The target is a bacterial MerR family transcriptional regulator.

Target sequence: MSVIVKKLYYSISEVCEMTQLKQYVLRYWENEFDILQPSKNRSGNRIYTKEDIENILVIKRLLYDEKYTIEGAKKVLSEEESHATIQTETDTIQLFREIKSDIMSIIKDLK

Starting nanobody, numbered sequentially rather than by an antibody scheme: QVQLQESGGGLVQAGGSLRLSCAASGSISFPFAMGWYRQAPGKQRELVAVIKEIFIDYADSVKGRFTISRDNAKNTVYLQMDSLRPEDTAVYYCNAKLFPRSRIEYWGQGTQVTVSS

A model of the two together, with the target as the first chain:
């Protein structure tokens, strides 16, 4: 008989490597997106499940590839909203919010 | 609205191989999850394989014989089925879920796979 041990939890550095994201981006998204609420271990360090990583990758695709604004992505990830509504909201503003988001990320790096 | 079109089913002898394809079409986001279920006569529909972003899961009965893969450019998922057995005989259904918390799942019409002994 063999015991199979599955990896249940990932550190923030492991997640950053897997998702190709910086730690400050993940911490910012935790404040913005309610589906991204990783647990903390006894030392207060964030631990991520497979479900957390899946959610991070969906957020990344919506913002980076699909060009949603943060507010648009929040709406599409809500259980209570349809995709048709999100499409209307993203047409004009998304470019400007992407630029602003990039600038804000750079500003946070300079602190 | 996502439409799923399966192809690649058929009749094959035990020990043989088949490759199923499922093309997803629609005007919206790339699905969060795509995968395959199967239903044999008189049995409940069961998971065969699924891709959720970068994570892949297989039913124990197909591990090592079946391989799921995804072509993002074609919005298509594949199921490579090797070392086929008569018990793999079933209708195979493509399945997609657009978002992690969505209650809506999309299903193809199914493609028959028959493995003769």
């Amino acid at each position: 008989m063999s015991v199979i041990v599955k990896k249940l939890y990932y550190s923030i550095s492991e997640v950053c490597e897997m998702t190709q994201l910086k730690q400050y981006v993940l911490r910012y998204w935790e404040n913005e997106f309610d589906i991204l609420q990783p647990s903390k271990n006894r030392s207060g360090n964030r631990i991520y499940t497979k479900e957390d990583i899946e959610n991070i990758l969906v957020i990344k695709r919506l913002l980076y590839d699909e060009k949603y604004t943060i507010e648009g992505a929040k709406k599409v990830l809500s259980e209570e909203e349809s995709h048709a509504t999100i499409q209307t909201e993203t047409d004009t503003i998304q470019l400007f919010r992407e630029i602003k988001s990039d600038i804000m990320s750079i500003i946070k790096d300079l602190k | 609205q996502v439409q799923l079109q399966e192809s690649g089913g058929g009749l094959v002898q035990a020990g043989g191989s088949l490759r199923l394809s499922c093309a997803a079409s629609g005007s919206i986001s790339f699905p969060f999850a795509m995968g395959w279920y199967r239903q044999a006569p008189g049995k409940q529909r069961e998971l065969v394989a699924v891709i959720k972003e970068i994570f892949i899961d297989y039913a124990d009965s197909v591990k090592g014989r079946f391989t799921i893969s995804r072509d993002n450019a074609k919005n298509t998922v594949y199921l490579q089925m090797d070392s086929l057995r008569p018990e793999d005989t079933a209708v195979y259904y493509c399945n997609a879920k657009l978002f992690p918390r969505s209650r809506i799942e999309y299903w193809g019409q199914g493609t028959q796979v028959t493995v003769s002994s």

All structures and binding effects described here are computed predictions, and none has been measured.

The mutant Ser29Thr/Glu53Arg/Ile54Val has far weaker predicted binding than the starting nanobody. In the starting binder, Ser29 of CDR1 hydrogen-bonds to target Glu66. In CDR2, Ile54 rests on target Leu57, while Glu53 lies against Leu57 and Val58 and forms a salt bridge with Arg61. The mutant has no reliable pose, but the charge reversal is a likely culprit, since it would set one arginine against another.

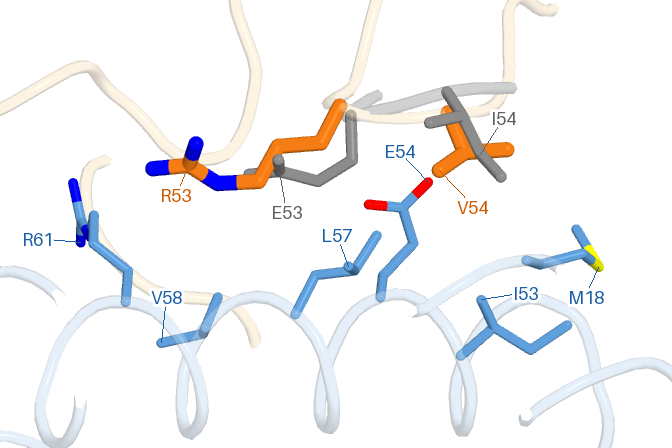
Glu53Arg and Ile54Val near target Leu57, Val58 and Arg61, with old side chains gray, new ones orange and target residues blue. Throughout, dashed lines are the polar contacts of just the one model drawn; some don't hold up in repeat predictions, and the text doesn't count them.

With Ile54Val/Phe55Tyr, the modelled interface deteriorates sharply. The binder's original Phe55 sits among target Met18, Ile53, Lys50 and Glu54, and the last two can offer the nonpolar stems of their side chains to an aromatic ring. Tyrosine may push a hydroxyl into this site without a partner, while valine shortens the reach toward Leu57. No dependable placement remains to distinguish these effects.

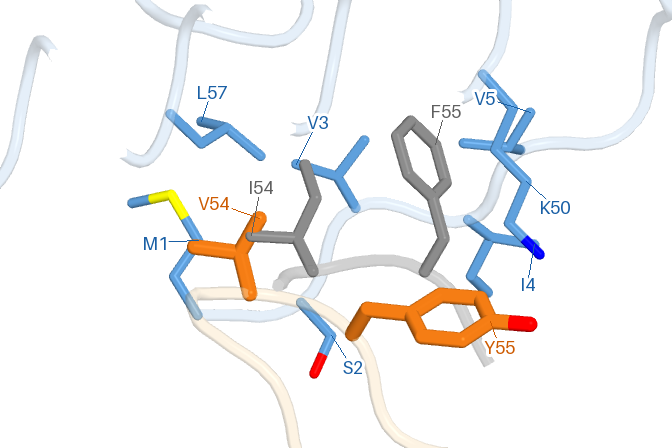
Ile54Val and Phe55Tyr, shown with target Lys50, Leu57 and Met1 through Val5.

Ser29Arg/Glu53Leu is disfavored by the calculation, which leaves the binder's position uncertain. Leucine could in principle cover target Leu57 and Val58, but it cannot pair with Arg61. Arginine might seem a good match for target Glu66, yet it is much longer than the serine that makes the original hydrogen bond. Either mutation could be responsible.

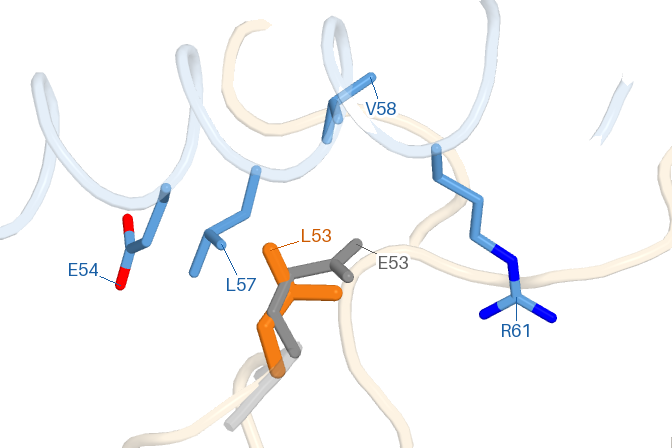
Glu53Leu beside target Glu54, Leu57, Val58 and Arg61.

Ile28Thr/Phe32Tyr, both in CDR1, strengthens the modelled interaction. Tyr32 keeps the phenylalanine's contacts with target Glu54 and Val58 and adds a hydrogen bond to Glu54. Thr28 only grazes target Glu66, where isoleucine had no lasting contact. The tyrosine is the likelier contributor, since a carboxylate beside the ring suits a hydroxyl, although the mutations are not tested separately. Both are carried forward in the best design so far.

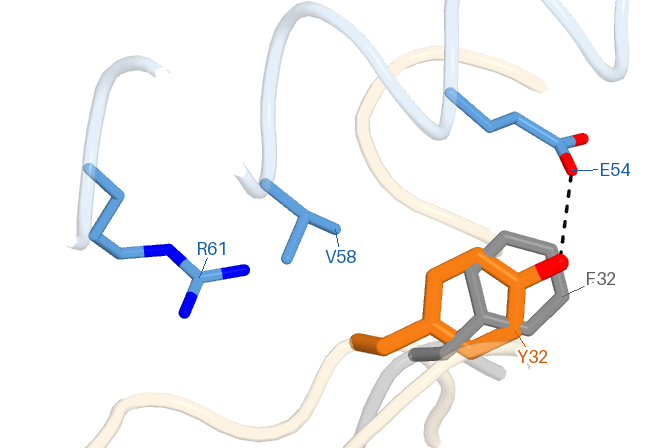
Phe32Tyr with target Glu54, Val58 and Arg61.

For Phe30Trp/Phe55Tyr, predicted binding is much weaker than for the best design so far. The binder's Phe30 lies against target Arg61 and hydrogen-bonds to it through the backbone, an arrangement that the larger indole might disturb. However, the mutant cannot be placed reliably, and Phe55Tyr recurs, so the loss cannot be assigned to tryptophan.

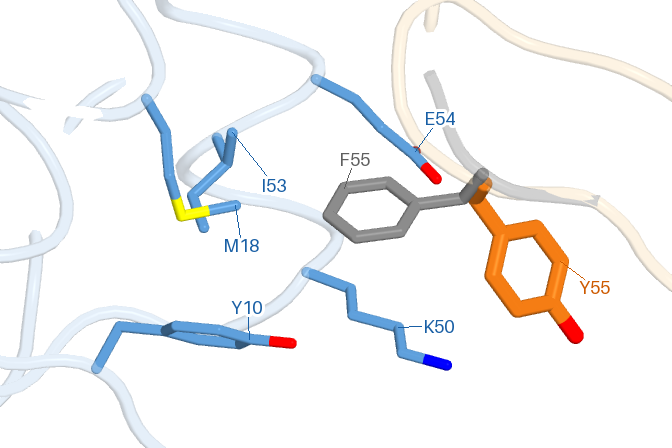
Phe55Tyr, overlaid on the earlier design's pose, near target Met18, Lys50, Ile53 and Glu54.

The calculation strongly disfavors Ile54Val/Phe55Tyr/Phe99Val and finds no convincing binding mode. In CDR3, Phe99 touches target Val76, which a short valine might not reach. The two CDR2 mutations have already been costly together, so this mutant reveals little about position 99 itself.

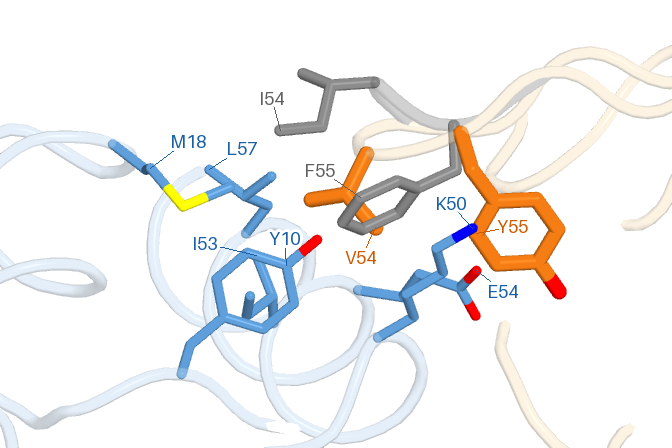
Ile54Val and Phe55Tyr, superimposed on the earlier pose, with target Met18, Lys50, Ile53, Glu54 and Leu57.

Lys52Arg/Ile104Arg leaves predicted binding essentially unchanged. Arg52 in CDR2 leans on target Glu54 as the lysine did, without forming a salt bridge. Arg104 in CDR3 settles against target His83 and Gln87, whereas isoleucine only brushed His83, and the pose shifts. The extra contact brings no net benefit, and neither mutation is kept.

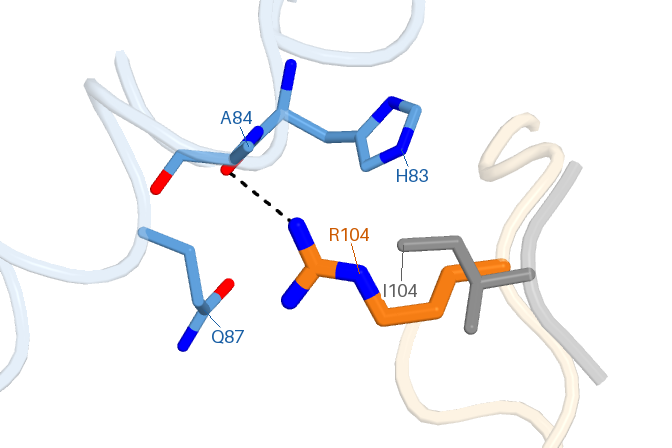
Ile104Arg beside target His83, Ala84 and Gln87.

The modelled interaction gets far weaker with Phe55Ile/Pro100Phe, and the pose becomes unreliable. Isoleucine is hydrophobic, but its branched shape may fit poorly where the flat ring meets target Met18 and Ile53. Pro100 rests on target Val58 and restricts the CDR3 backbone, so phenylalanine could both crowd that contact and loosen the loop.

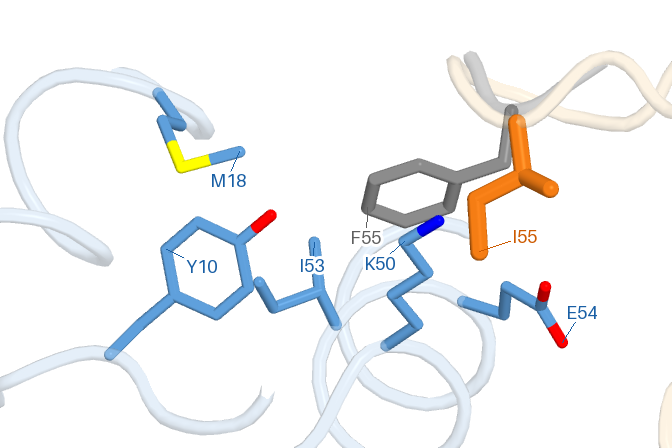
Phe55Ile, placed on the earlier design's pose, among target Tyr10, Met18, Lys50, Ile53 and Glu54.

Under Lys52His/Arg101Tyr, the modelled interface deteriorates greatly. In the best design so far, Arg101 of CDR3 forms a salt bridge with target Asp34 and lies against Ile35, while Lys52 contacts target Glu54. The mutant has no well-defined pose. Tyrosine is neutral and histidine mostly so, which suggests that losing positive charge beside these acidic residues is costly.

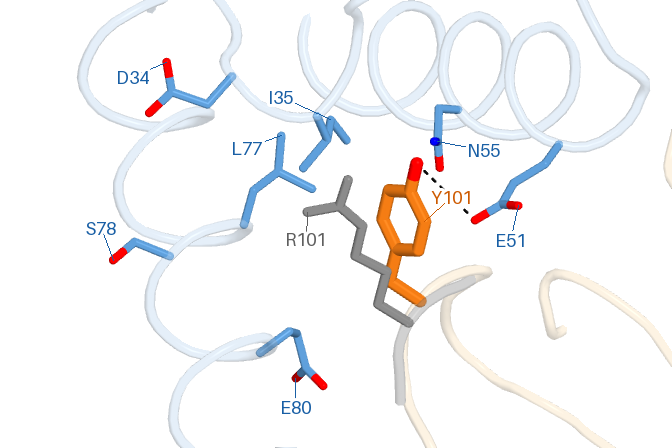
Arg101Tyr with target residues including Asp34, Ile35 and Leu77.

Predicted binding is weaker for Asp57Asn/Lys97Leu. Neither position, in CDR2 and CDR3 respectively, has a persistent target contact before or after mutation. The contacts therefore do not explain the loss, though an indirect effect on loop shape is possible.

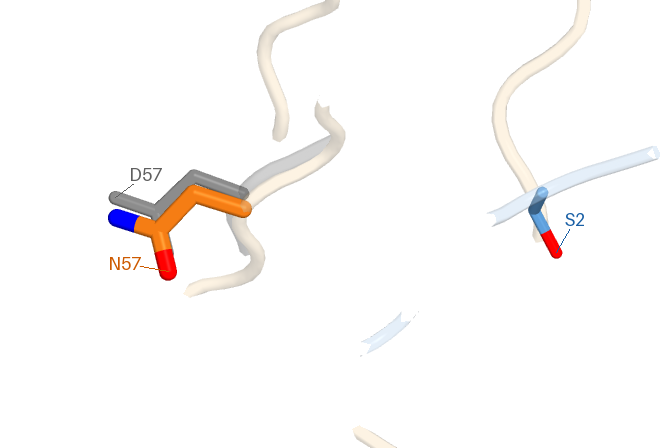
Asp57Asn, shown with target Ser2.

Thr28Ile/Lys52Arg/Glu53Leu is heavily disfavored by the calculation, with no trustworthy pose. Isoleucine at 28 is present in the starting binder, and arginine at 52 has been tolerated before. Suspicion thus falls on Glu53Leu, which removes the salt bridge to target Arg61 from a residue that also lies along Glu54, Leu57 and Val58.

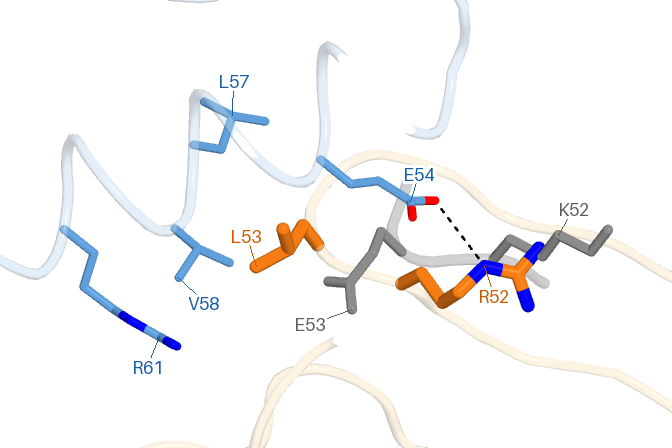
Glu53Leu and Lys52Arg near target Glu54, Leu57, Val58 and Arg61.

Phe55Tyr/Arg101Met/Arg103Tyr makes the modelled interaction much weaker and leaves its geometry unresolved. Methionine could preserve the nonpolar contact with target Ile35, but not the ion pair with Asp34. The binder's Arg103 only skims target Glu80 and Glu81, so it has less to lose. With Phe55Tyr again present, the cost of removing either arginine is uncertain.

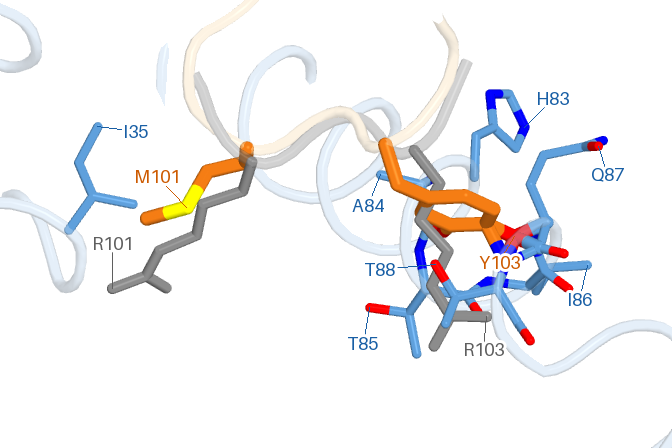
Arg103Tyr and Arg101Met with target Ile35 and His83 through Thr88.

With Lys52Ser/Glu53Leu/Asp57Glu, predicted binding is far weaker, and no clear pose emerges. Serine is probably too short to keep the lysine's contact with target Glu54, and leucine again leaves target Arg61 without its charged partner. The binder's Asp57 has no stable contact to give up, which points toward the other two mutations.

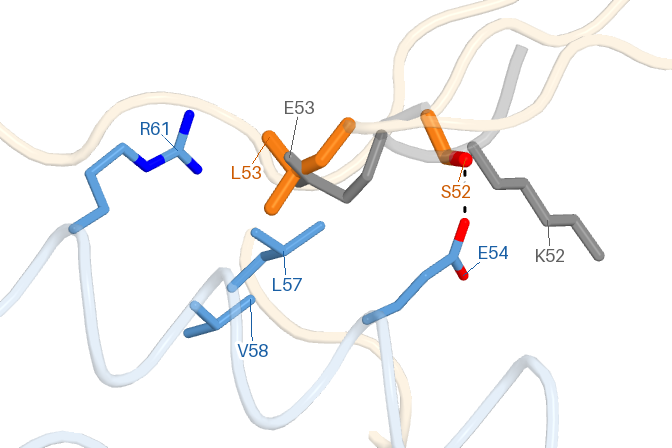
Glu53Leu and Lys52Ser beside target Glu54, Leu57, Val58 and Arg61.

The modelled interface improves with Pro31Ile/Leu98Gln/Ile104Arg. The pose shifts, and Ile31 in CDR1 makes a backbone hydrogen bond to target Arg61, which proline only grazed. The binder's Phe30 loses its own backbone bond to Arg61 but gains contact with target Val58 and Leu62. In CDR3, position 98 has no sustained contact before or after, and position 104 loses its faint touch on target His83.

Removing the proline may let CDR1 settle more closely onto this hydrophobic patch, though no mutant isolates that effect. The gain comes despite framework Arg70 approaching the like-charged target Arg61. All three mutations enter the best design so far.

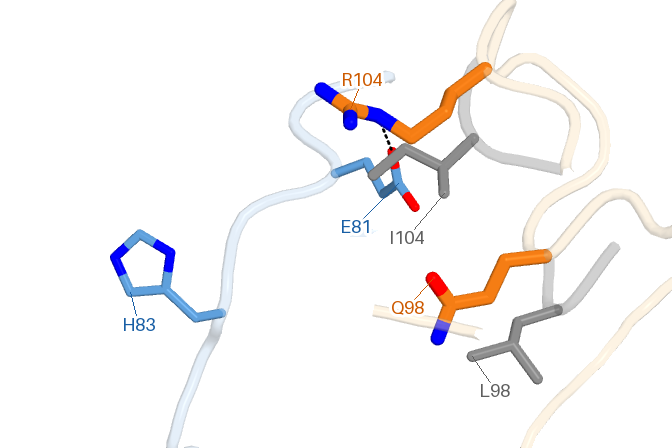
Ile104Arg and Leu98Gln with target Glu81 and His83.

Phe30Tyr/Ile54Pro weakens predicted binding severely, and the binder cannot be placed with any certainty. Phe30 now lies among target Val58, Arg61, Leu62 and Glu66, where an added hydroxyl may be hard to accommodate. Proline at 54 could distort CDR2 and give up the contact with target Leu57. Either would plausibly account for the result.

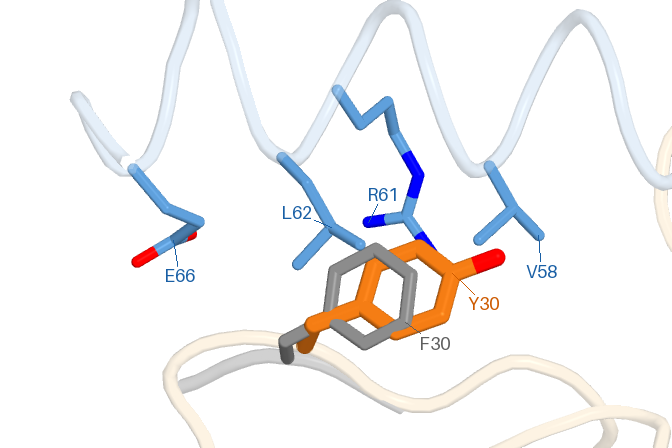
Phe30Tyr, overlaid on the earlier design's pose, among target Val58, Arg61, Leu62 and Glu66.

Lys52Arg/Glu105Asp is favored by the calculation. The pose shifts, and Arg52 adds a salt bridge to the lysine's contact with target Glu54. The binder's Arg101 also recovers its salt bridge with target Asp34, while position 105 in CDR3 has no regular contact as either residue. Since Lys52Arg gave no gain in earlier combinations, any benefit probably depends on the reshaped interface or on Asp105. Both mutations are kept.

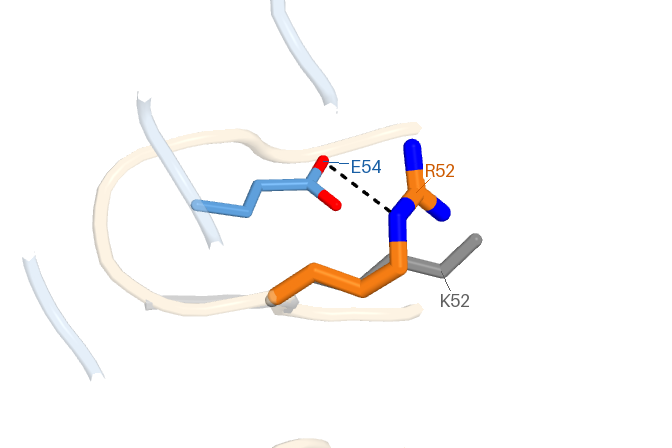
Lys52Arg at target Glu54, with the earlier binder superimposed on the mutant's pose.

The best design overall is Ile28Thr/Pro31Ile/Phe32Tyr/Lys52Arg/Leu98Gln/Ile104Arg/Glu105Asp. Its predicted binding is far stronger than that of the starting nanobody, and its interface is modelled with confidence.

Final sequence: QVQLQESGGGLVQAGGSLRLSCAASGSTSFIYAMGWYRQAPGKQRELVAVIREIFIDYADSVKGRFTISRDNAKNTVYLQMDSLRPEDTAVYYCNAKQFPRSRRDYWGQGTQVTVSS

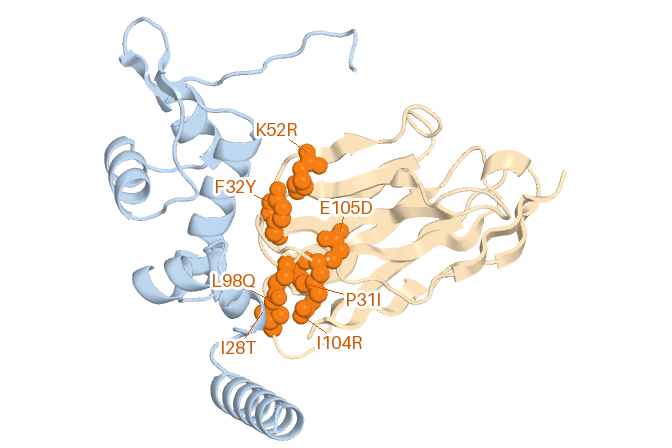
The final complex, with the target pale blue, the binder pale orange and the side chains that differ from the start as orange spheres.

The predictions favor a binder that covers the helical surface around target Leu57, Val58 and Leu62 with nonpolar groups and pairs with the charges along its edges. On the binder, Phe30, Ile54 and Pro100 cover this patch, Phe55 occupies the site by target Met18 and Ile53, and Phe99 reaches target Val76. Target Glu54 is suited by a hydroxyl-bearing ring at binder position 32 and an arginine at 52. Target Arg61 is met by a glutamate at 53 and the backbone of Ile31, Glu66 by the small polar Ser29, and Asp34 by the long, positive Arg101.

The calculations argue against removing the acid at binder position 53, neutralizing 52 or 101, shrinking Ile54, or replacing Phe30 or Phe55, even with tyrosine. These cautions are inferences from mutations made in combination. A hydroxyl or a charge appears most useful where it finds a partner and leaves the existing hydrophobic fit intact.